The target is a DNA-binding MarR family transcriptional regulator from Alphaproteobacteria.

Target sequence: MDPILSPHPVPRPERPADPTASLVRSMRRIAQAIDVRSREIARLSGLTLPQLIVLQSVRSLGEVTTQAISRDAAMSAPTVVGVLDKLEAKGLVVRYRSTRDRRVVHVRTTEAGQAALADSPDLLGEGFIAAFGQLPVERRRDLAEALDVLAGFMVGAAPQG

Starting minibinder sequence: ERKLSYGEGFFLNLDFLEKNPIESPKTREKLAEAYNQLMFGEEEYTEKEALDILNKILEEGKKEQ

Predicted starting complex, target first:
Amino acid sequence: MDPILSPHPVPRPERPADPTASLVRSMRRIAQAIDVRSREIARLSGLTLPQLIVLQSVRSLGEVTTQAISRDAAMSAPTVVGVLDKLEAKGLVVRYRSTRDRRVVHVRTTEAGQAALADSPDLLGEGFIAAFGQLPVERRRDLAEALDVLAGFMVGAAPQG
Amino acid sequence: ERKLSYGEGFFLNLDFLEKNPIESPKTREKLAEAYNQLMFGEEEYTEKEALDILNKILEEGKKEQ
Repeated sequence: MDPILSPHPVPRPERPADPTASLVRSMRRIAQAIDVRSREIARLSGLTLPQLIVLQSVRSLGEVTTQAISRDAAMSAPTVVGVLDKLEAKGLVVRYRSTRDRRVVHVRTTEAGQAALADSPDLLGEGFIAAFGQLPVERRRDLAEALDVLAGFMVGAAPQG
Repeated sequence: ERKLSYGEGFFLNLDFLEKNPIESPKTREKLAEAYNQLMFGEEEYTEKEALDILNKILEEGKKEQ
């Protein structure tokens, strides 16, 4: 019970007095938008959201290990392996063992994988990315950090994924 | 019987943690992995199926500690 930790500002400007309620509403709007976008991605590309994220990570990082993908995609390594199985079955990536250390498995995109990404919509979309990019760099940094803090309150959303 | 969406899974995660304080680092790690598989793996789950999996891990952690 902690009303004093969030005192109201000086005479009630139009700004909300209850930041927790505002946060919950914004999170619900974002969650709904992600669900809508995920269905659109599936309809346009045939990929699930995790498949798109992993495929994008493989292209972005180049020839990489599953551990590198796991960090980049913020997904656990076992989950990444399952997604890669599906992507490889679709012919979008290939896995192969390092000739220098056969315990190391590398992943790269195929020509089909590169083509699929070229035609796939992004999770956030061009308009969202453009609007975010128009913000001052310090503002972009602050928003990213705030979201990272909130994600840290969840199980399974930690940096390891 | 409907499969969880990503948004529903997000709020399921928050609700689960609020109701089940987790003191064991090992149990928290198992729950994190299970959540990753439930939401980002190749299988889809209903809310009931997801909660059954998470609660089983929680109960196993209590028996070990």

None of these binders was made or tested; their structures and binding effects are all computed predictions.

Does changing the binder's Asn13 to Ser, Asn36 to Ser and Phe40 to Trp hurt binding?

Yes, predicted binding suffers, so the starting design remains the reference, the best so far on which each trial builds. Ser36 adds hydrogen bonds to target Ser76 and Thr79, and Trp40 reaches target Leu49 and Ile53. However, Ser13 gives up contact with target Met154 and Val155, including a backbone hydrogen bond, and binder Glu33 loses its bond to target Ser76. These losses may outweigh the gains.

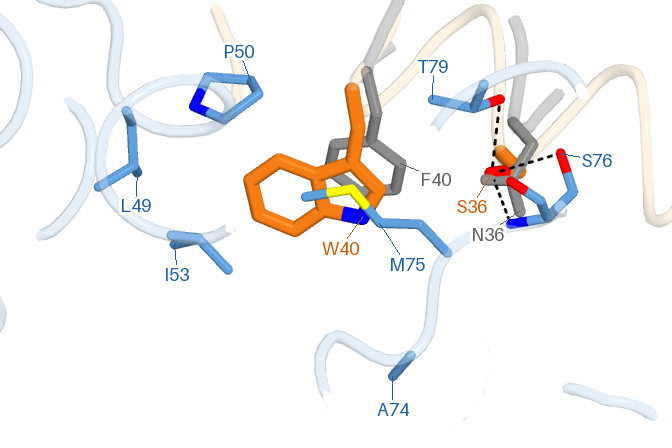
Phe40 to Trp and Asn36 to Ser, with old side chains gray, new ones orange, and target residues including Pro50, Met75 and Ser76 blue. Each close-up shows one of several predicted models, with close polar atoms joined by dashes; the text follows the consensus of the predictions, so the two can differ.

How does binding shift, if at all, with binder Glu8 to Trp, Phe40 to Tyr and Glu42 to Asp?

It shifts sharply downward in the prediction, and no reliable pose emerges. In the reference, Phe40 lies against target Pro50 and Met75, while Glu42 hydrogen-bonds to target Gln51. A hydroxyl may suit that nonpolar patch poorly, and the shorter Asp may fall short of its partner.

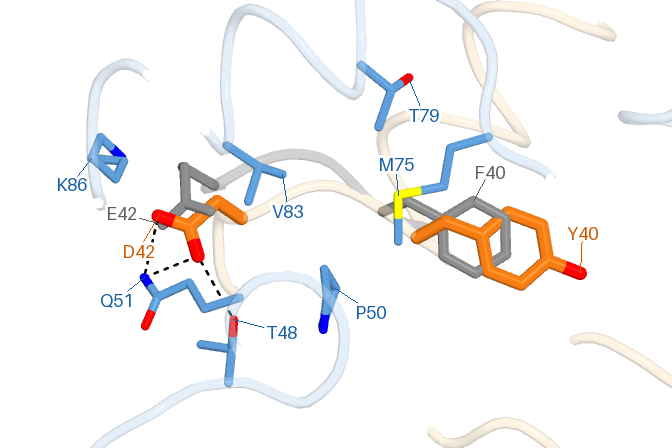
Glu42 to Asp and Phe40 to Tyr, near target Pro50, Gln51 and Met75.

Would you expect Tyr6 to Ser, Leu31 to Phe and Tyr35 to Val to loosen the binder's hold?

Yes, the modelled hold loosens greatly, leaving the binder's placement uncertain. Tyr6 rests on target Ser38, Leu49 and Pro50, a surface Ser is probably too small to cover. Binder Leu31 and Tyr35 only graze the target, although their replacements could also contribute.

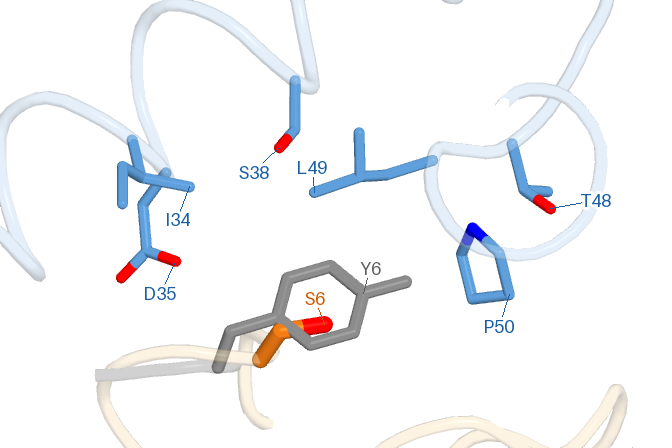
Tyr6 to Ser, near target Ser38, Leu49 and Pro50.

Do Phe11 to Met, Glu33 to Met and Gln37 to Tyr in the binder hurt binding?

Yes, they hurt predicted binding badly, and no dependable complex forms. Glu33 and Gln37 hydrogen-bond to target Ser76 and Thr79 respectively, and Phe11 sits against target Met27 and Arg28. The trial probably disturbs polar and nonpolar contacts together.

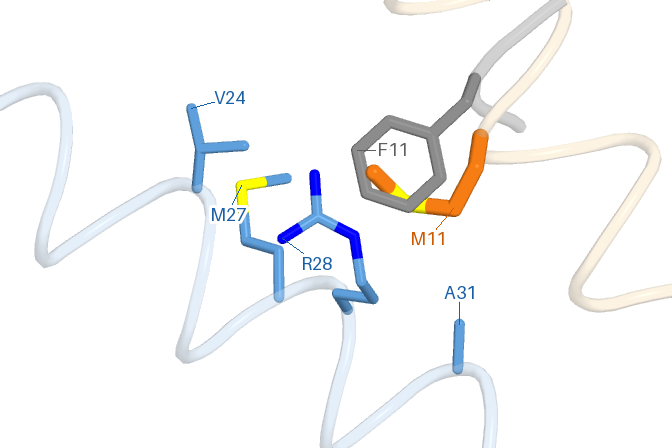
Phe11 to Met, near target Met27 and Arg28.

Which way, if any, does binding move with binder Ser5 to Thr, Glu8 to Arg and Phe40 to Ile?

Computed binding moves far downward, with no trustworthy pose to inspect. Branched Ile may not reproduce the ring's fit against target Pro50 and Met75. The other substitutions could upset the region around target Asp35, which Ser5 hydrogen-bonds to and Glu8 brushes.

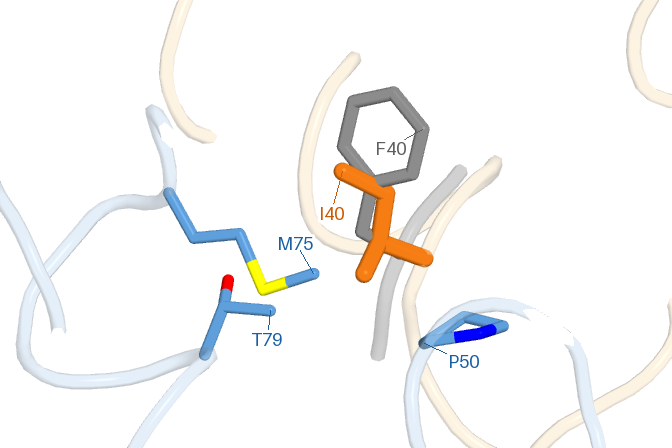
Phe40 to Ile, near target Pro50, Met75 and Thr79.

Would Asn13 to Phe and Asn36 to Glu loosen the binder's grip?

Yes, the predicted grip loosens and the pose becomes uncertain. These asparagines hydrogen-bond to the target backbone, at Val155 and Ser76 respectively. Neither Phe nor charged Glu has a side-chain hydrogen-bond donor, which may explain the decline.

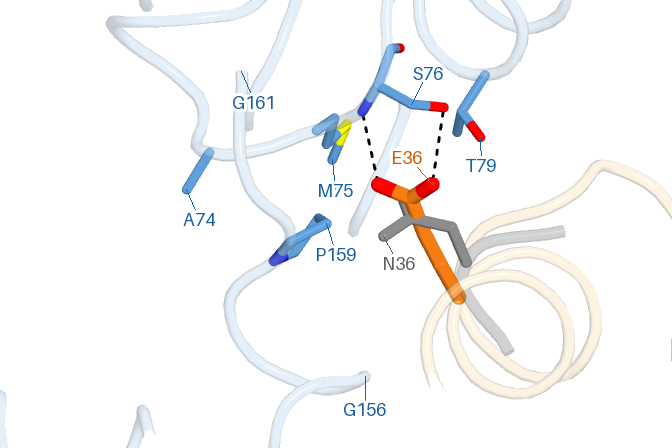
Asn36 to Glu, near target Met75, Ser76 and Thr79.

Does changing binder Asn36 to Ser and Phe40 to Trp hurt binding?

No, it helps predicted binding, and this design becomes the reference. Ser36 keeps the bond to the backbone of target Ser76 and adds bonds to target Ser76 and Thr79. The larger Trp40 ring covers target Leu49 as well as Pro50 and Met75. Binder Gln37 gains a backbone bond to target Thr79, while binder Glu33 loses its bond to target Ser76. The first trial differs only by Asn13 to Ser, which singles out that substitution as the liability there.

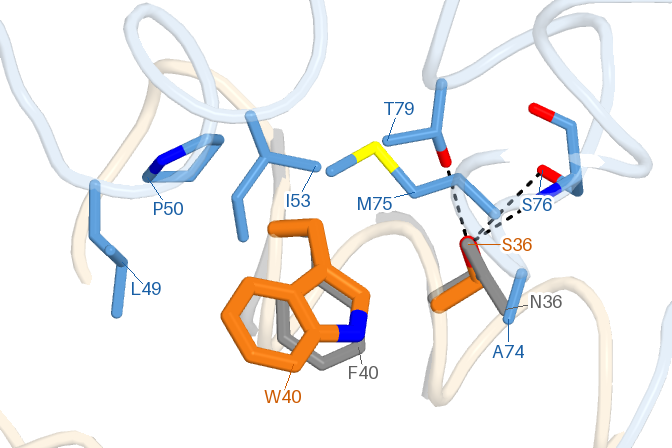
Phe40 to Trp and Asn36 to Ser, near target Leu49, Met75, Ser76 and Thr79.

How does binding shift, if at all, with binder Ser5 to Glu, Leu14 to Met and Glu33 to Lys?

It is predicted to fall steeply, without a settled pose. Glu5 puts a negative charge where Ser5 hydrogen-bonds to target Asp35, so repulsion is plausible. The contacts of Leu14 with target Met154, and of Glu33 with target Ser76 and Pro78, may suffer too.

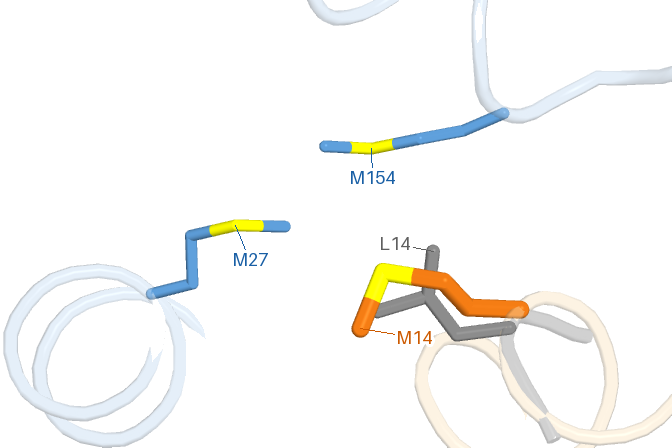
Leu14 to Met, near target Met27 and Met154.

Would you expect Tyr6 to Trp, Gly7 to Phe and Phe11 to Asp to loosen the binder's hold?

Yes, the computed hold is far looser, and the binder cannot be placed reliably. The backbones of Tyr6 and Gly7 hydrogen-bond to target Asp35, a close approach that added bulk could block. Asp11 also removes the ring lying against target Met27 and Arg28.

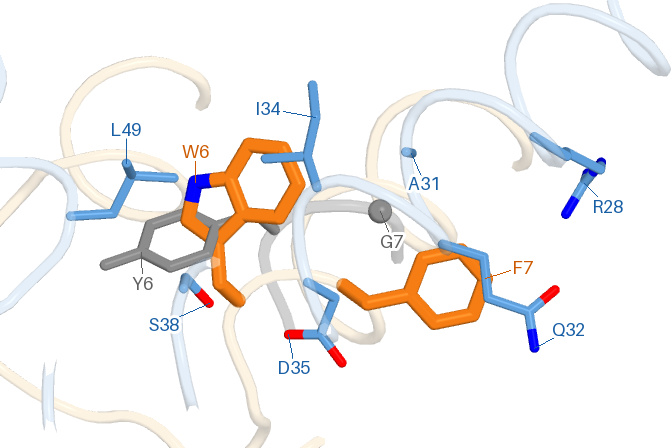
Tyr6 to Trp and Gly7 to Phe, near target Ala31, Asp35 and Leu49.

Do Phe11 to Leu and Asn13 to Ser in the binder hurt binding?

Yes, predicted binding weakens. Leu11 trades target Met27 for Ala31, and Ser13 loses the light contact Asn13 makes around target Val155 in this reference. Binder Phe10 also leaves target Met154, although binder Trp40 gains target Ile53. Poorer coverage of the target methionines may be the cost.

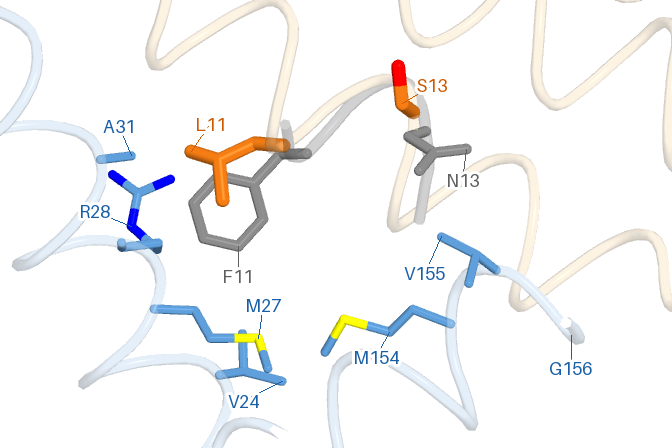
Phe11 to Leu and Asn13 to Ser, near target Met27, Ala31 and Met154.

What happens to binding with binder Phe10 to Val, Glu29 to Thr and Ser36 to Leu?

Modelled binding drops a long way, and no clear pose remains. Val is probably too short to bridge target Met27 and Met154 as Phe10 does, and Leu lacks the hydroxyl that Ser36 offers target Ser76 and Thr79. Glu29 has no lasting target contact to lose.

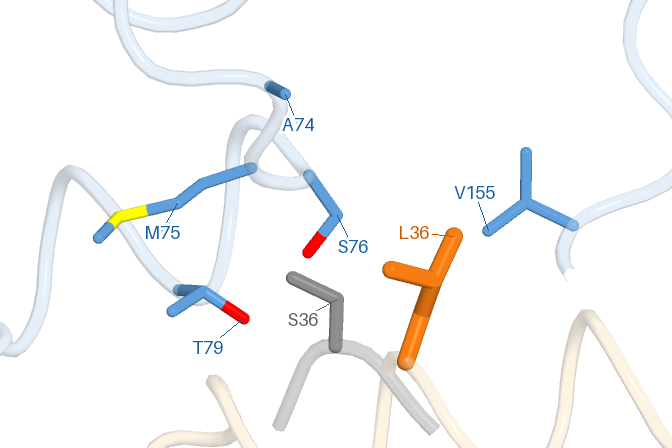
Ser36 to Leu, near target Ser76 and Thr79.

Would Glu8 to Lys, Tyr35 to Phe and Glu42 to Ile loosen the binder's grip?

Yes, the predicted grip loosens greatly, leaving the pose in doubt. Glu42 hydrogen-bonds to target Gln51 and lies against target Lys86, and Ile offers neither the bond nor a complementary charge. That is a plausible cause, though Glu8 beside target Asp35 and Tyr35 on target Gly156 change too.

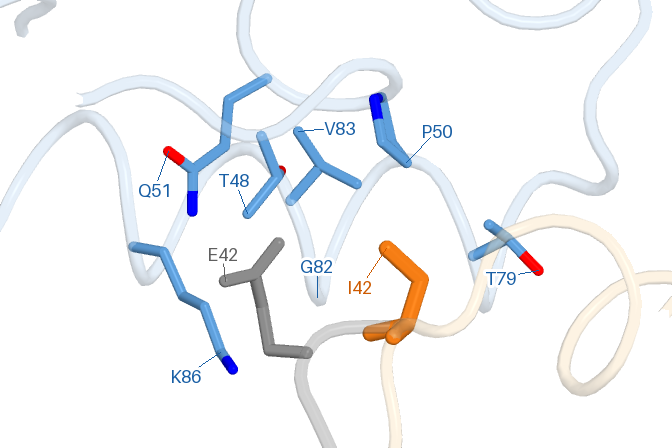
Glu42 to Ile, near target Gln51, Val83 and Lys86.

Does changing binder Lys3 to Pro, Tyr35 to Phe and Glu44 to Lys hurt binding?

No, predicted binding improves, and all three substitutions enter the reference. The ring at position 35 moves from target Gly156 to Val155, a reasonable nonpolar partner for Phe. Binder loop positions 3 and 44 make no consistent target contact before or after, but indirect effects cannot be excluded.

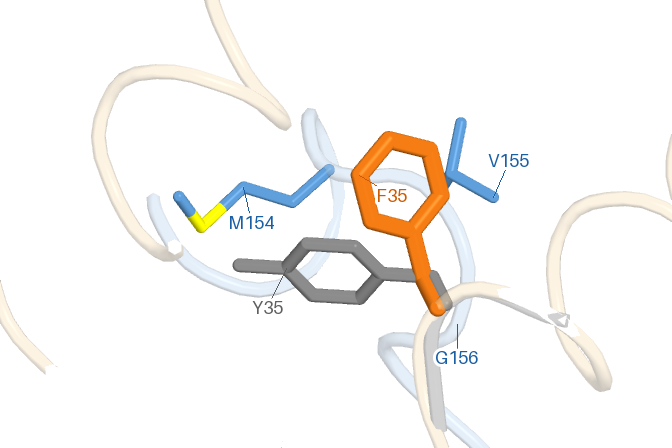
Tyr35 to Phe, near target Met154, Val155 and Gly156.

How does binding shift, if at all, with binder Asn13 to Thr, Ser36 to Asn and Trp40 to Phe?

It shifts far downward in the prediction. Thr13 loses the bond to the backbone of target Val155, and Phe40 no longer reaches target Leu49. Binder Leu17 also leaves target Met154, and binder Gln37 loses its backbone bond to target Thr79. Asn36 keeps the hydrogen bonds of Ser36, suggesting that the other substitutions matter more.

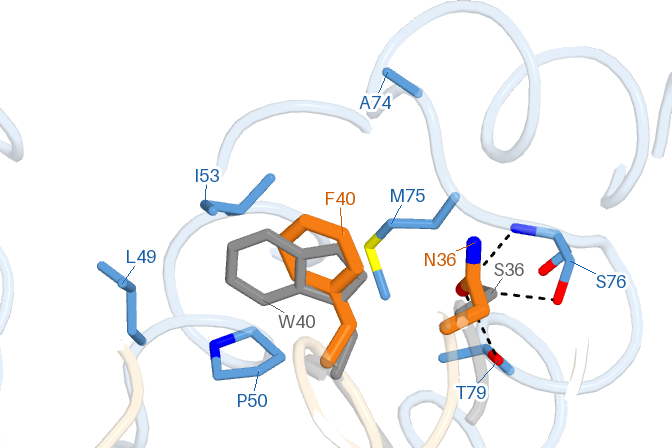
Trp40 to Phe and Ser36 to Asn, near target Leu49, Ser76 and Thr79.

Would you expect Phe35 to Val and Ser36 to Met to loosen the binder's hold?

Yes, the modelled hold is much looser, with no convincing pose. Like Leu before it, Met36 cannot replace the hydrogen bonds to target Ser76 and Thr79. The smaller Val35 may also fail to reach target Val155.

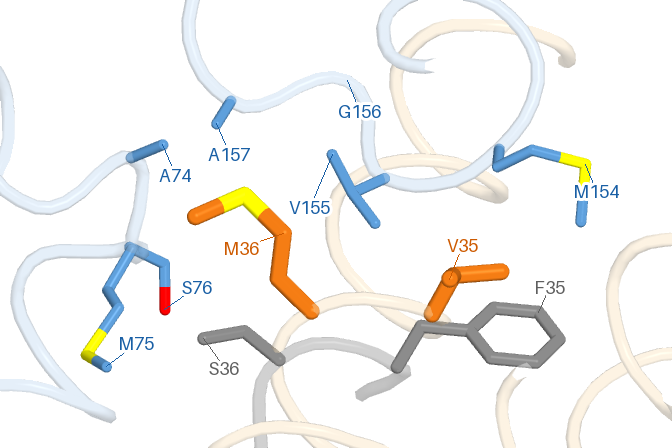
Ser36 to Met and Phe35 to Val, near target Ser76 and Val155.

Do Glu8 to Asn, Ala32 to Gly and Phe35 to Leu in the binder hurt binding?

Yes, computed binding declines, though the contacts hardly explain why. Leu35 still meets target Val155, while Asn8 and Gly32 skim the target much as their predecessors do. Flexible Gly may destabilize the binder's second helix.

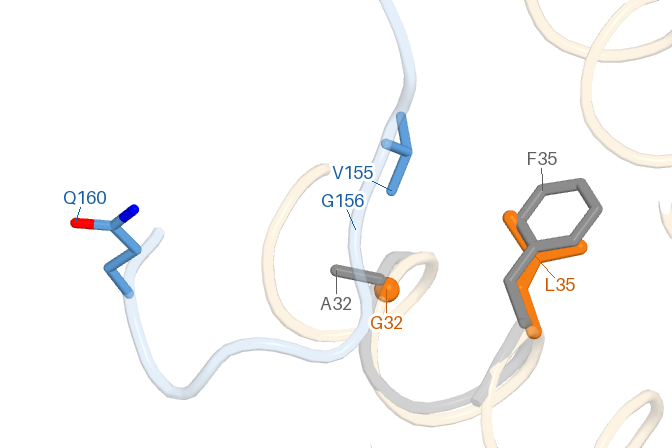
Ala32 to Gly and Phe35 to Leu, near target Val155, Gly156 and Gln160.

Would Ile22 to Val, Glu23 to Ser and Leu38 to Ile loosen the binder's grip?

No, the predicted grip tightens, and this design becomes the reference. None of these positions holds a steady target contact before or after. Binder Trp40 gains target Ile53 and binder Glu33 loses target Pro78, so a subtle repositioning is possible, but the cause is unresolved.

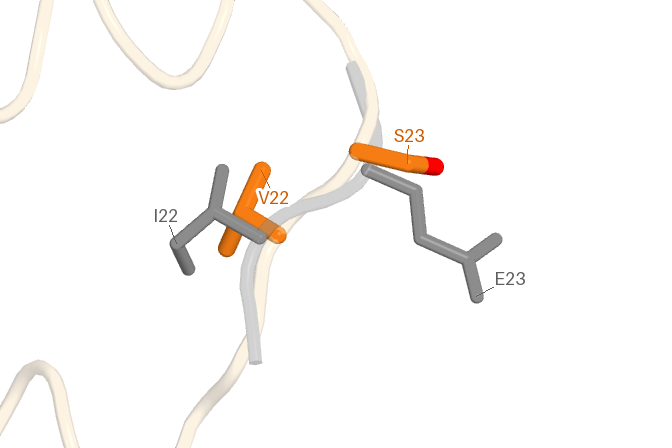
Ile22 to Val and Glu23 to Ser, with no target residue near enough to draw.

This last reference is the best design overall, with a confidently modelled interface and far better predicted binding than the start. It carries Lys3 to Pro, Ile22 to Val, Glu23 to Ser, Tyr35 to Phe, Asn36 to Ser, Leu38 to Ile, Phe40 to Trp and Glu44 to Lys.

Final sequence: ERPLSYGEGFFLNLDFLEKNPVSSPKTREKLAEAFSQIMWGEEKYTEKEALDILNKILEEGKKEQ

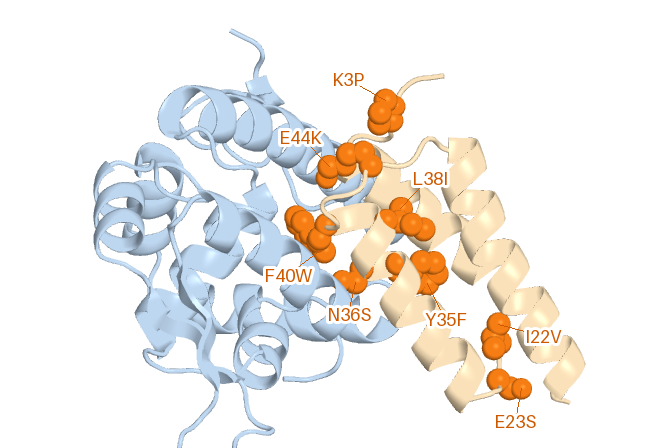
The final complex, with the target pale blue, the binder pale orange and side chains that differ from the start as orange spheres.

Because substitutions come in groups, most preferences at single positions are inferences. Around the binder's first helix, the predictions favor Ser5 and the backbone of Tyr6 and Gly7 hydrogen-bonding to target Asp35, with the Tyr6 ring on target Leu49 and Pro50. They also favor large nonpolar side chains, binder Phe10, Phe11, Leu14 and Leu17, over the patch formed by target Met27 and Met154.

Around the second helix, they favor Phe35 against target Val155, small polar Ser36 bonding to target Ser76 and Thr79, and Gln37 bonding to that same threonine. A broad ring, Trp40, suits target Leu49, Pro50, Ile53 and Met75, and acidic Glu42 suits target Gln51 and Lys86.

On the binder, the predictions argue against an acid at position 5, bulk at 7, loss of the rings at 6, 10, 11, 35 or 40, and nonpolar side chains at 36 or 42. They also favor keeping Asn13: its target contact comes and goes, but every trial that replaces it fares worse.